User: The target is a YbaK prolyl-tRNA synthetase associated domain-containing protein from Bacillota, possibly just one domain of it.

Its sequence is: MNPYEQVKAELDKLDIKFDMVEHPAVYTSEEADKYVVGKAGMKVKSLFLTDNKKRNFYLVFMADDKRLDMKKFAERVNEKHIKFASEKILFDKLGLRPGFVSIFGLLNNSARDVKVYFEKSIIGELPLTFHPNDNTKTLFVKMSDLKKFLNDLGYEYNVIEM

The starting design, a 72-residue minibinder, is: QDFDYVKYYHYIFLEFGEEQALEALESFVLDSGDFKYFLDNIIEYKENTKDEKDKKFFENMLKKLEEIKEAQ

Backbone model:
Amino acid sequence: MNPYEQVKAELDKLDIKFDMVEHPAVYTSEEADKYVVGKAGMKVKSLFLTDNKKRNFYLVFMADDKRLDMKKFAERVNEKHIKFASEKILFDKLGLRPGFVSIFGLLNNSARDVKVYFEKSIIGELPLTFHPNDNTKTLFVKMSDLKKFLNDLGYEYNVIEM
Amino acid sequence: QDFDYVKYYHYIFLEFGEEQALEALESFVLDSGDFKYFLDNIIEYKENTKDEKDKKFFENMLKKLEEIKEAQ
Repeated sequence: MNPYEQVKAELDKLDIKFDMVEHPAVYTSEEADKYVVGKAGMKVKSLFLTDNKKRNFYLVFMADDKRLDMKKFAERVNEKHIKFASEKILFDKLGLRPGFVSIFGLLNNSARDVKVYFEKSIIGELPLTFHPNDNTKTLFVKMSDLKKFLNDLGYEYNVIEM
Repeated sequence: QDFDYVKYYHYIFLEFGEEQALEALESFVLDSGDFKYFLDNIIEYKENTKDEKDKKFFENMLKKLEEIKEAQ
């Protein structure tokens, strides 16, 4: 079963409705945004981060037109330094490559050790954009449904102001 | 399709700054040992860009690769 079909099956199991747009493969949120211009949604970018000791793993979602203050985030999570997780760590934890990072990668996090963060400005009435672990598609899913998805998998999430 | 890592690190540079981009490059090179892949691809990007900020970034990527090579 391909990655999109796995994501769809889980969302269907939870009665989560979503809109989907197909497009050529994209590697950044800016590239993806070009294919969804004019469709109502909060354009989200997904960051997979770790500390220098590679003891904690953070999946951070924010508006794609904002920049994460890495020093402020490190302070928020009581770390001296935060960096992007390597390709190997990303694949081991979420089963994804760079450019594919998505909330749906949590389906592959067997250790259940990824900490989930939503930057406050993306939380609202508009659906959020995520790849379904497939960078040729963009899903539009409401925050309330993403909460249901996270709860089903046994994840809590944190809200941060940046 | 093969993932374009140089394009990805350029995106990190534009969005998060050069320090984050060079750290991400270093982590990948140290984990994979794929030094030659990055050398050849960064040179190609540097030679084909006209933007001076981007060219400087690609030059700094090459410096980082040389530093990693010398530390081994």

What is the site like?

Model: It combines nonpolar target residues, including L47, M70, F84 and P98, with charged ones such as K45, E87 and R97. The binder meets them with its opening loop and first two helices. All structures here are computed, so every effect on binding is a prediction rather than a measurement.

User: What do the binder mutations F3Y, F16Y and Q20N do together?

Model: Predicted binding is about the same, so the starting design remains the parent, the best design so far. Binder Y3 adds hydrogen bonds to the target backbone at P98 and G99, and Y16 reaches target R67 and L68. However, the shorter N20 loses a hydrogen bond to the backbone of target I82 and only grazes M70. These effects may cancel.

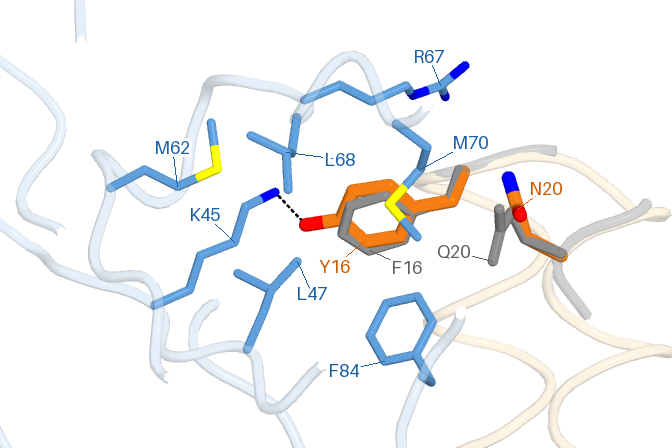
F16Y and Q20N, with old side chains gray, new ones orange, and target residues including L47, M70 and F84 blue. Each close-up shows one of several predicted models, with close polar atoms joined by dashes; only those that persist from model to model count as bonds in the text.

User: What about Q1D, Y11S and I12L?

Model: There is no clear predicted change, and the parent stays. Originally, binder Y11 rests against target T28 and I12 against target F84. The variant cannot be placed reliably on the target, so contacts cannot explain the result.

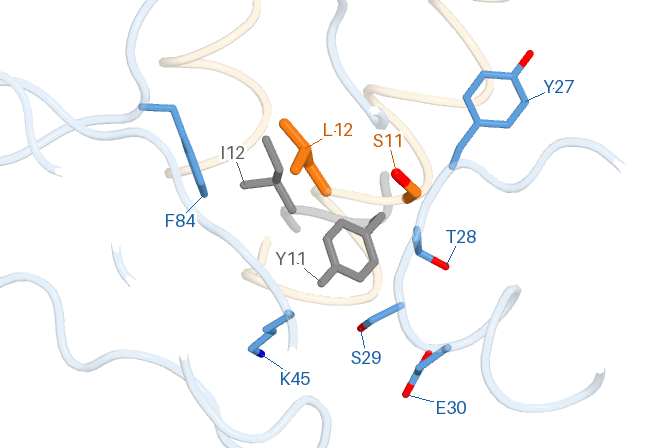
Y11S and I12L with target Y27, T28 and F84.

User: How does a variant with Y5E, Q20L and F28L fare?

Model: It gives a large predicted gain and becomes the parent. Binder L20 trades glutamine's hydrogen bond for packing against target L68 as well as M70, a nonpolar patch that suits leucine. E5 gives up tyrosine's hydrogen bonds to target E87 and R97, and L28 has no lasting contact where phenylalanine met target E87.

The binder also shifts: its F3 leaves target Y27 and P98 for E87 and K88, and its Q1 reaches target F91. No single mutation can take the credit.

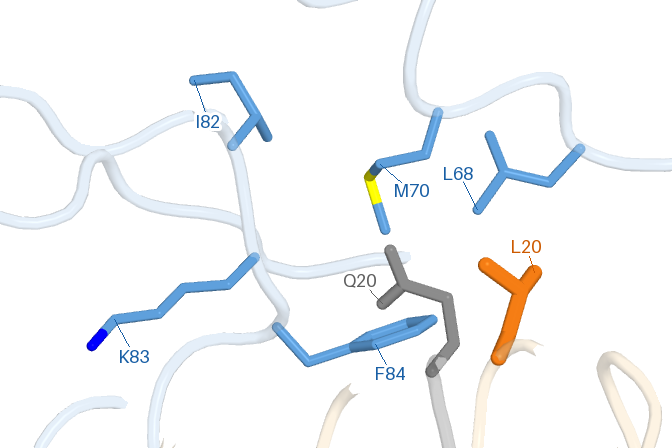
Q20L with target L68, M70 and I82.

User: What happens with Y8L?

Model: The result is a predicted loss. In the parent, binder Y8 hydrogen-bonds to the backbone of target A85 and lies against S86, E87 and P98. Leucine, with neither ring nor hydroxyl, keeps only S86 and P98. Binder K7 and Y11 also lose contacts with target Y27, suggesting that Y8 helps seat the first helix.

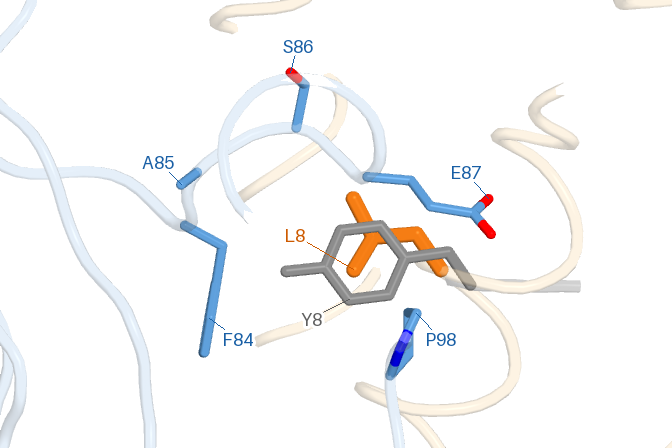
Y8L with target A85, S86, E87 and P98.

User: And D2N?

Model: Predicted binding holds level, so the mutation is not kept. Binder D2 only brushes target R97, whereas N2 makes a backbone hydrogen bond to it. Binder E5 also gains a hydrogen bond to the backbone of target E87, but these additions apparently matter little.

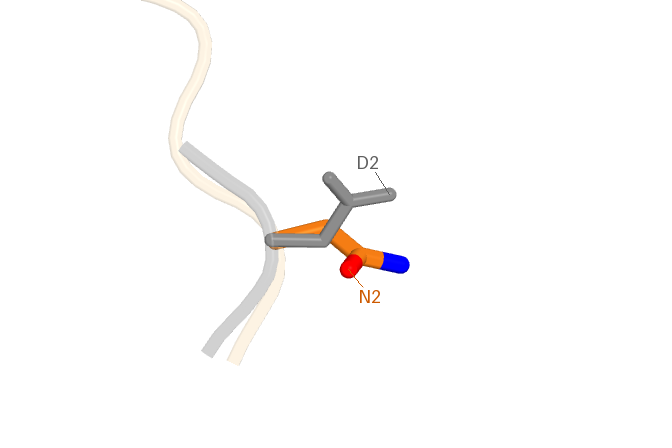
D2N, with no target residue near enough to draw.

User: What comes of combining Y8F, L14K and L25F?

Model: This variant shows a predicted loss. Binder F8 lacks the hydroxyl that bonds to target A85, and it also loses E87. K14 scarcely reaches target T28, where leucine packed, while position 25 has no stable target contact either way. The missing hydroxyl is a plausible cause, but it is not isolated here.

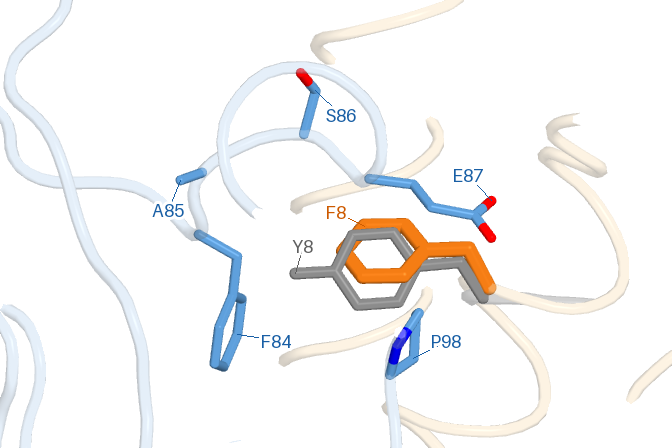
Y8F with target A85, S86, E87 and P98.

User: How about D2N, F3Y and L20N?

Model: The prediction is essentially unchanged, and the parent stays. Binder Y3 keeps target E87 and K88 but loses F91 and R97. N20 moves from target L68 and M70 to F84, and N2 makes no persistent contact. In this combination, at least, leucine at position 20 appears replaceable.

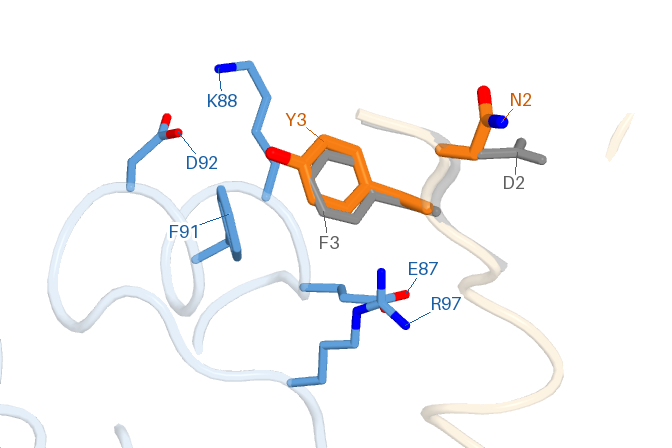
F3Y and D2N with target E87, K88, F91 and R97.

User: What does D31W do?

Model: It brings a predicted loss. Binder D31, on the second helix, forms salt bridges with target K54 and K83. Tryptophan forfeits both and only skims K54. This pair of lysines probably favors a negative charge over a bulky neutral ring.

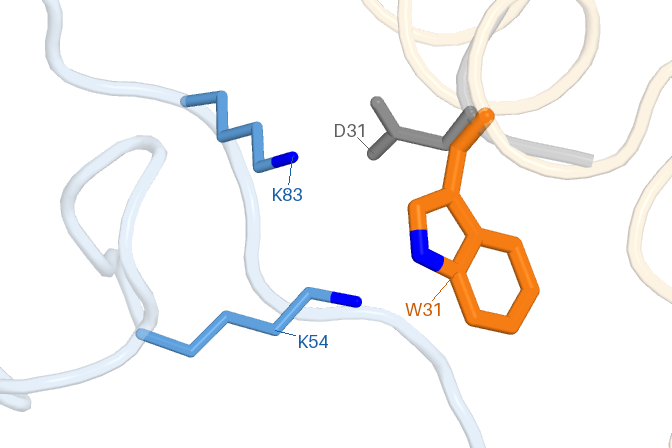
D31W with target K54 and K83.

User: What is the effect of Y8K?

Model: A large loss is predicted. Binder K8 touches only target S86, giving up the A85 hydrogen bond and the packing on E87 and P98. Although target E87 is acidic, no salt bridge appears, and a flexible charged chain seems a poor substitute for the ring.

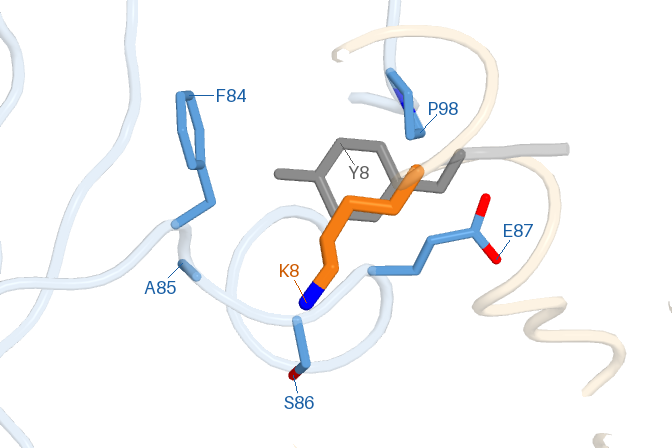
Y8K with target A85, S86, E87 and P98.

User: And Q1M, Y8F and F16Y together?

Model: They produce a large predicted loss. Binder M1 stays against target F91 but loses the hydrogen bond to R97. F8 retains the ring's packing without the bond to target A85. Y16 gains a hydrogen bond to the backbone of target S46 while leaving L68. The two lost hydrogen bonds may matter, though the three mutations' effects cannot be separated.

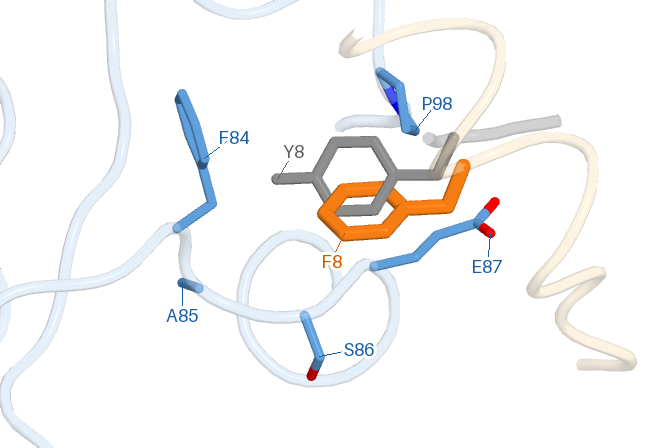
Y8F with target F84, A85, S86, E87 and P98.

User: How does Y8R compare with the parent?

Model: It comes out as a large predicted loss. Binder R8 keeps tyrosine's partners, including the hydrogen bond to target A85, so its own contacts do not explain this. Elsewhere, binder K7 loses its bond to target Y27, and L20 leaves target M70. Tyrosine's shape and neutrality may matter as well as its hydrogen bond.

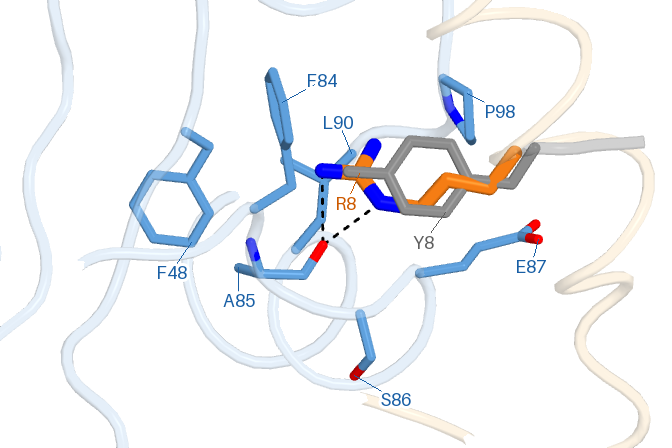
Y8R with target A85, S86, E87 and P98.

User: What about F3I?

Model: The mutation leads to a predicted loss. Binder F3, in the opening loop, spans target E87, K88, F91 and R97, while isoleucine reaches only the first two. The earlier variant containing F3Y loses the same contacts yet holds level, so the aromatic ring itself may count, although that variant has other mutations too.

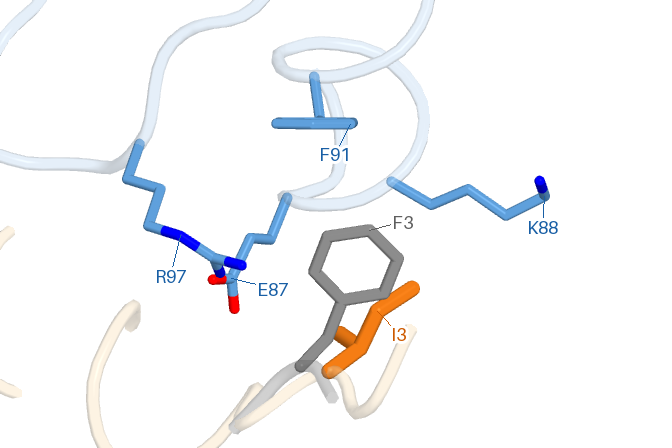
F3I with target E87, K88, F91 and R97.

User: What follows from F16V?

Model: A large predicted loss follows. Binder F16, on the first helix, nestles among target K45, L47, L68 and F84. Valine keeps only L47 and F84. It is nonpolar, but probably too small to fill this largely hydrophobic patch.

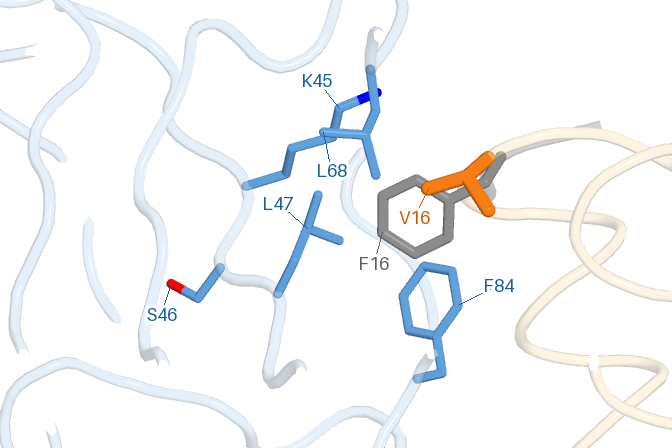
F16V with target K45, L47, L68 and F84.

User: And I12L by itself?

Model: Predicted binding hardly moves, and the parent is retained. Either side chain rests on target F84. Binder E19 gains a salt bridge with target R67, while binder E15, F16 and L20 each lose some packing. Position 12 seems to accept either of these similarly sized nonpolar residues.

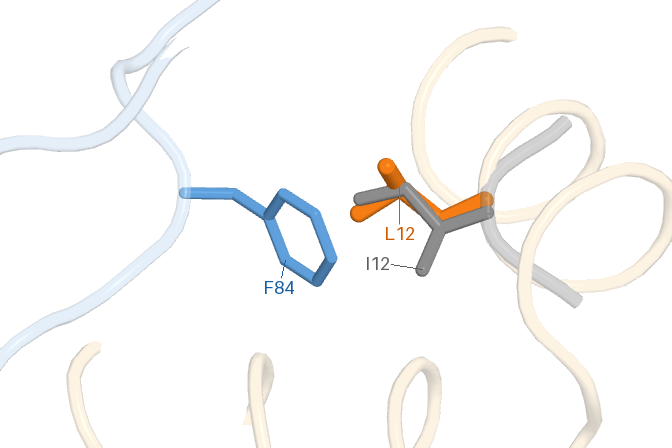
I12L with target F84.

User: What does Y9L do?

Model: It yields a predicted gain, and this variant becomes the parent. Neither residue at binder position 9 makes sustained contact with the target, so the effect is presumably indirect. Binder E5 gains a hydrogen bond to the backbone of target E87, and binder L28 now meets target S86, perhaps because the helices settle differently.

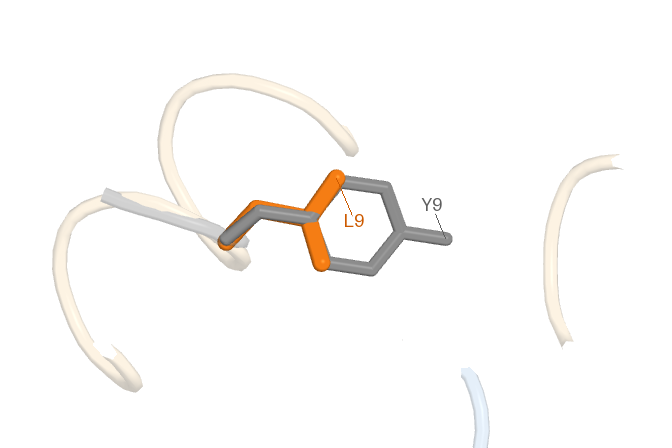
Y9L, with no target residue close enough to show.

User: How do Y8E, Y11E and L14T fare?

Model: Together they give a large predicted loss. In the parent, binder Y8 bonds to target A85, Y11 covers target Y27, P98 and G99, and L14 rests on target T28. The variant has no dependable pose, so its contacts are unknown. Replacing two rings and a leucine with charged or polar groups probably strips the first helix of much of its packing surface.

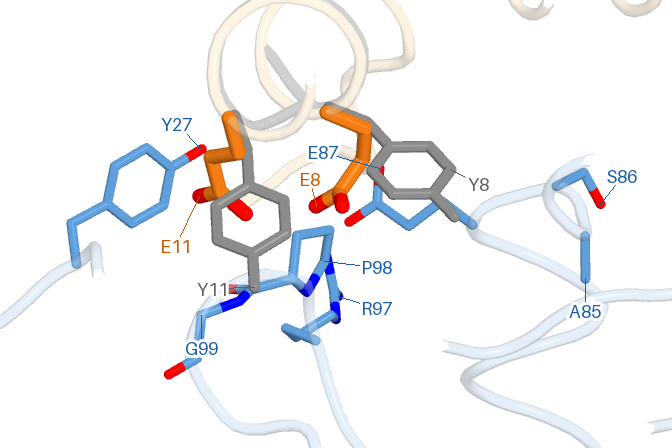
Y8E and Y11E, laid onto the parent's pose, with target Y27, A85, E87 and P98.

User: What happens with F3L?

Model: A loss is predicted. Like isoleucine, leucine at binder position 3 keeps target E87 and K88 but misses F91 and R97. This again suggests that a nonpolar chain cannot stand in for a broad, flat ring here.

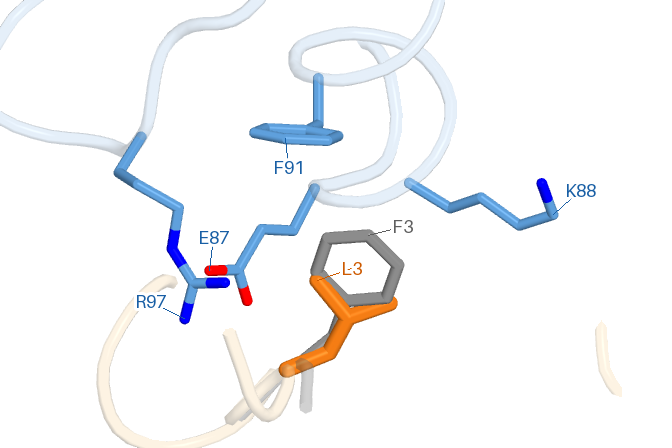
F3L with target E87, K88, F91 and R97.

User: And F16W?

Model: It is about even with the parent in predicted binding, so F16 stays. Binder W16 keeps target K45, L47, L68 and F84 and also reaches M62. The patch appears to have room for a larger ring without rewarding it.

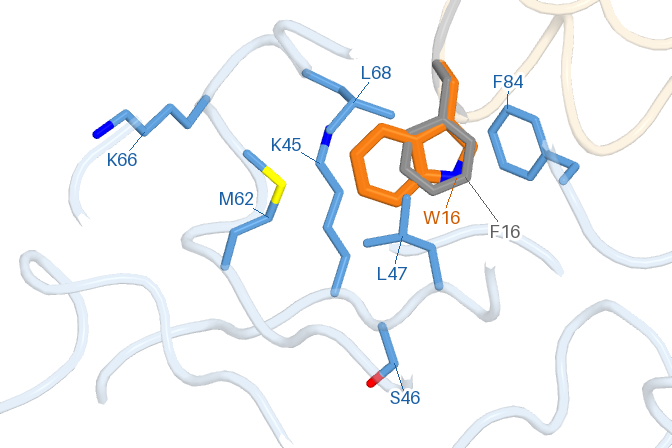
F16W with target K45, L47, M62, L68 and F84.

User: Which design is best overall?

Model: The one carrying Y5E, Y9L, Q20L and F28L, which shows a large predicted gain over the start and has a confidently modeled interface.

Its sequence is: QDFDEVKYLHYIFLEFGEELALEALESLVLDSGDFKYFLDNIIEYKENTKDEKDKKFFENMLKKLEEIKEAQ

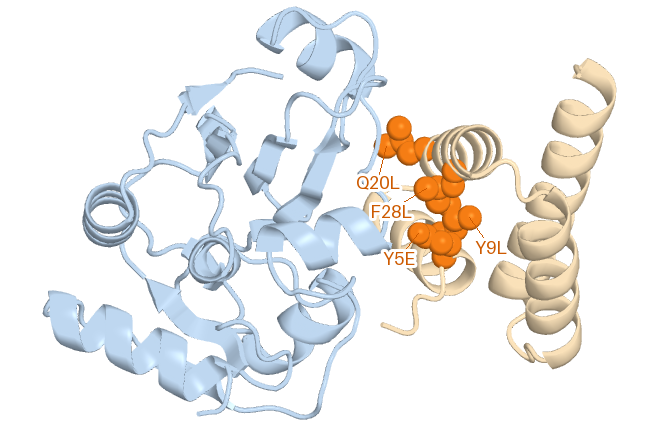
The final complex, with the target pale blue, the binder pale orange, and side chains that differ from the start as orange spheres.

User: What does this target want from a binder?

Model: The predictions favor three aromatic anchors. Binder position 8 does best with tyrosine, its hydroxyl bonding to the backbone of target A85 and its ring lying against S86, E87 and P98. Position 16 needs a large ring among target K45, L47, L68 and F84, with phenylalanine and tryptophan about equal. Position 3 favors phenylalanine against target E87, K88, F91 and R97, though tyrosine appears tolerated.

Around these anchors, the predictions favor aspartate at binder position 31, facing target K54 and K83, and accept isoleucine or leucine at 12, against target F84. Leucine is preferred to tyrosine at 9, away from direct contact, while binder E5, L20 and L28 are supported only as a group. Binder Y11, L14 and E15 cover target Y27, T28 and S29 respectively, although no variant isolates their contributions.

The changes to avoid are charged or aliphatic residues at binder position 8, and probably removal of its hydroxyl, along with a small side chain at 16, aliphatic replacements at 3, and a bulky neutral residue at 31. An extra contact alone does not ensure a predicted gain.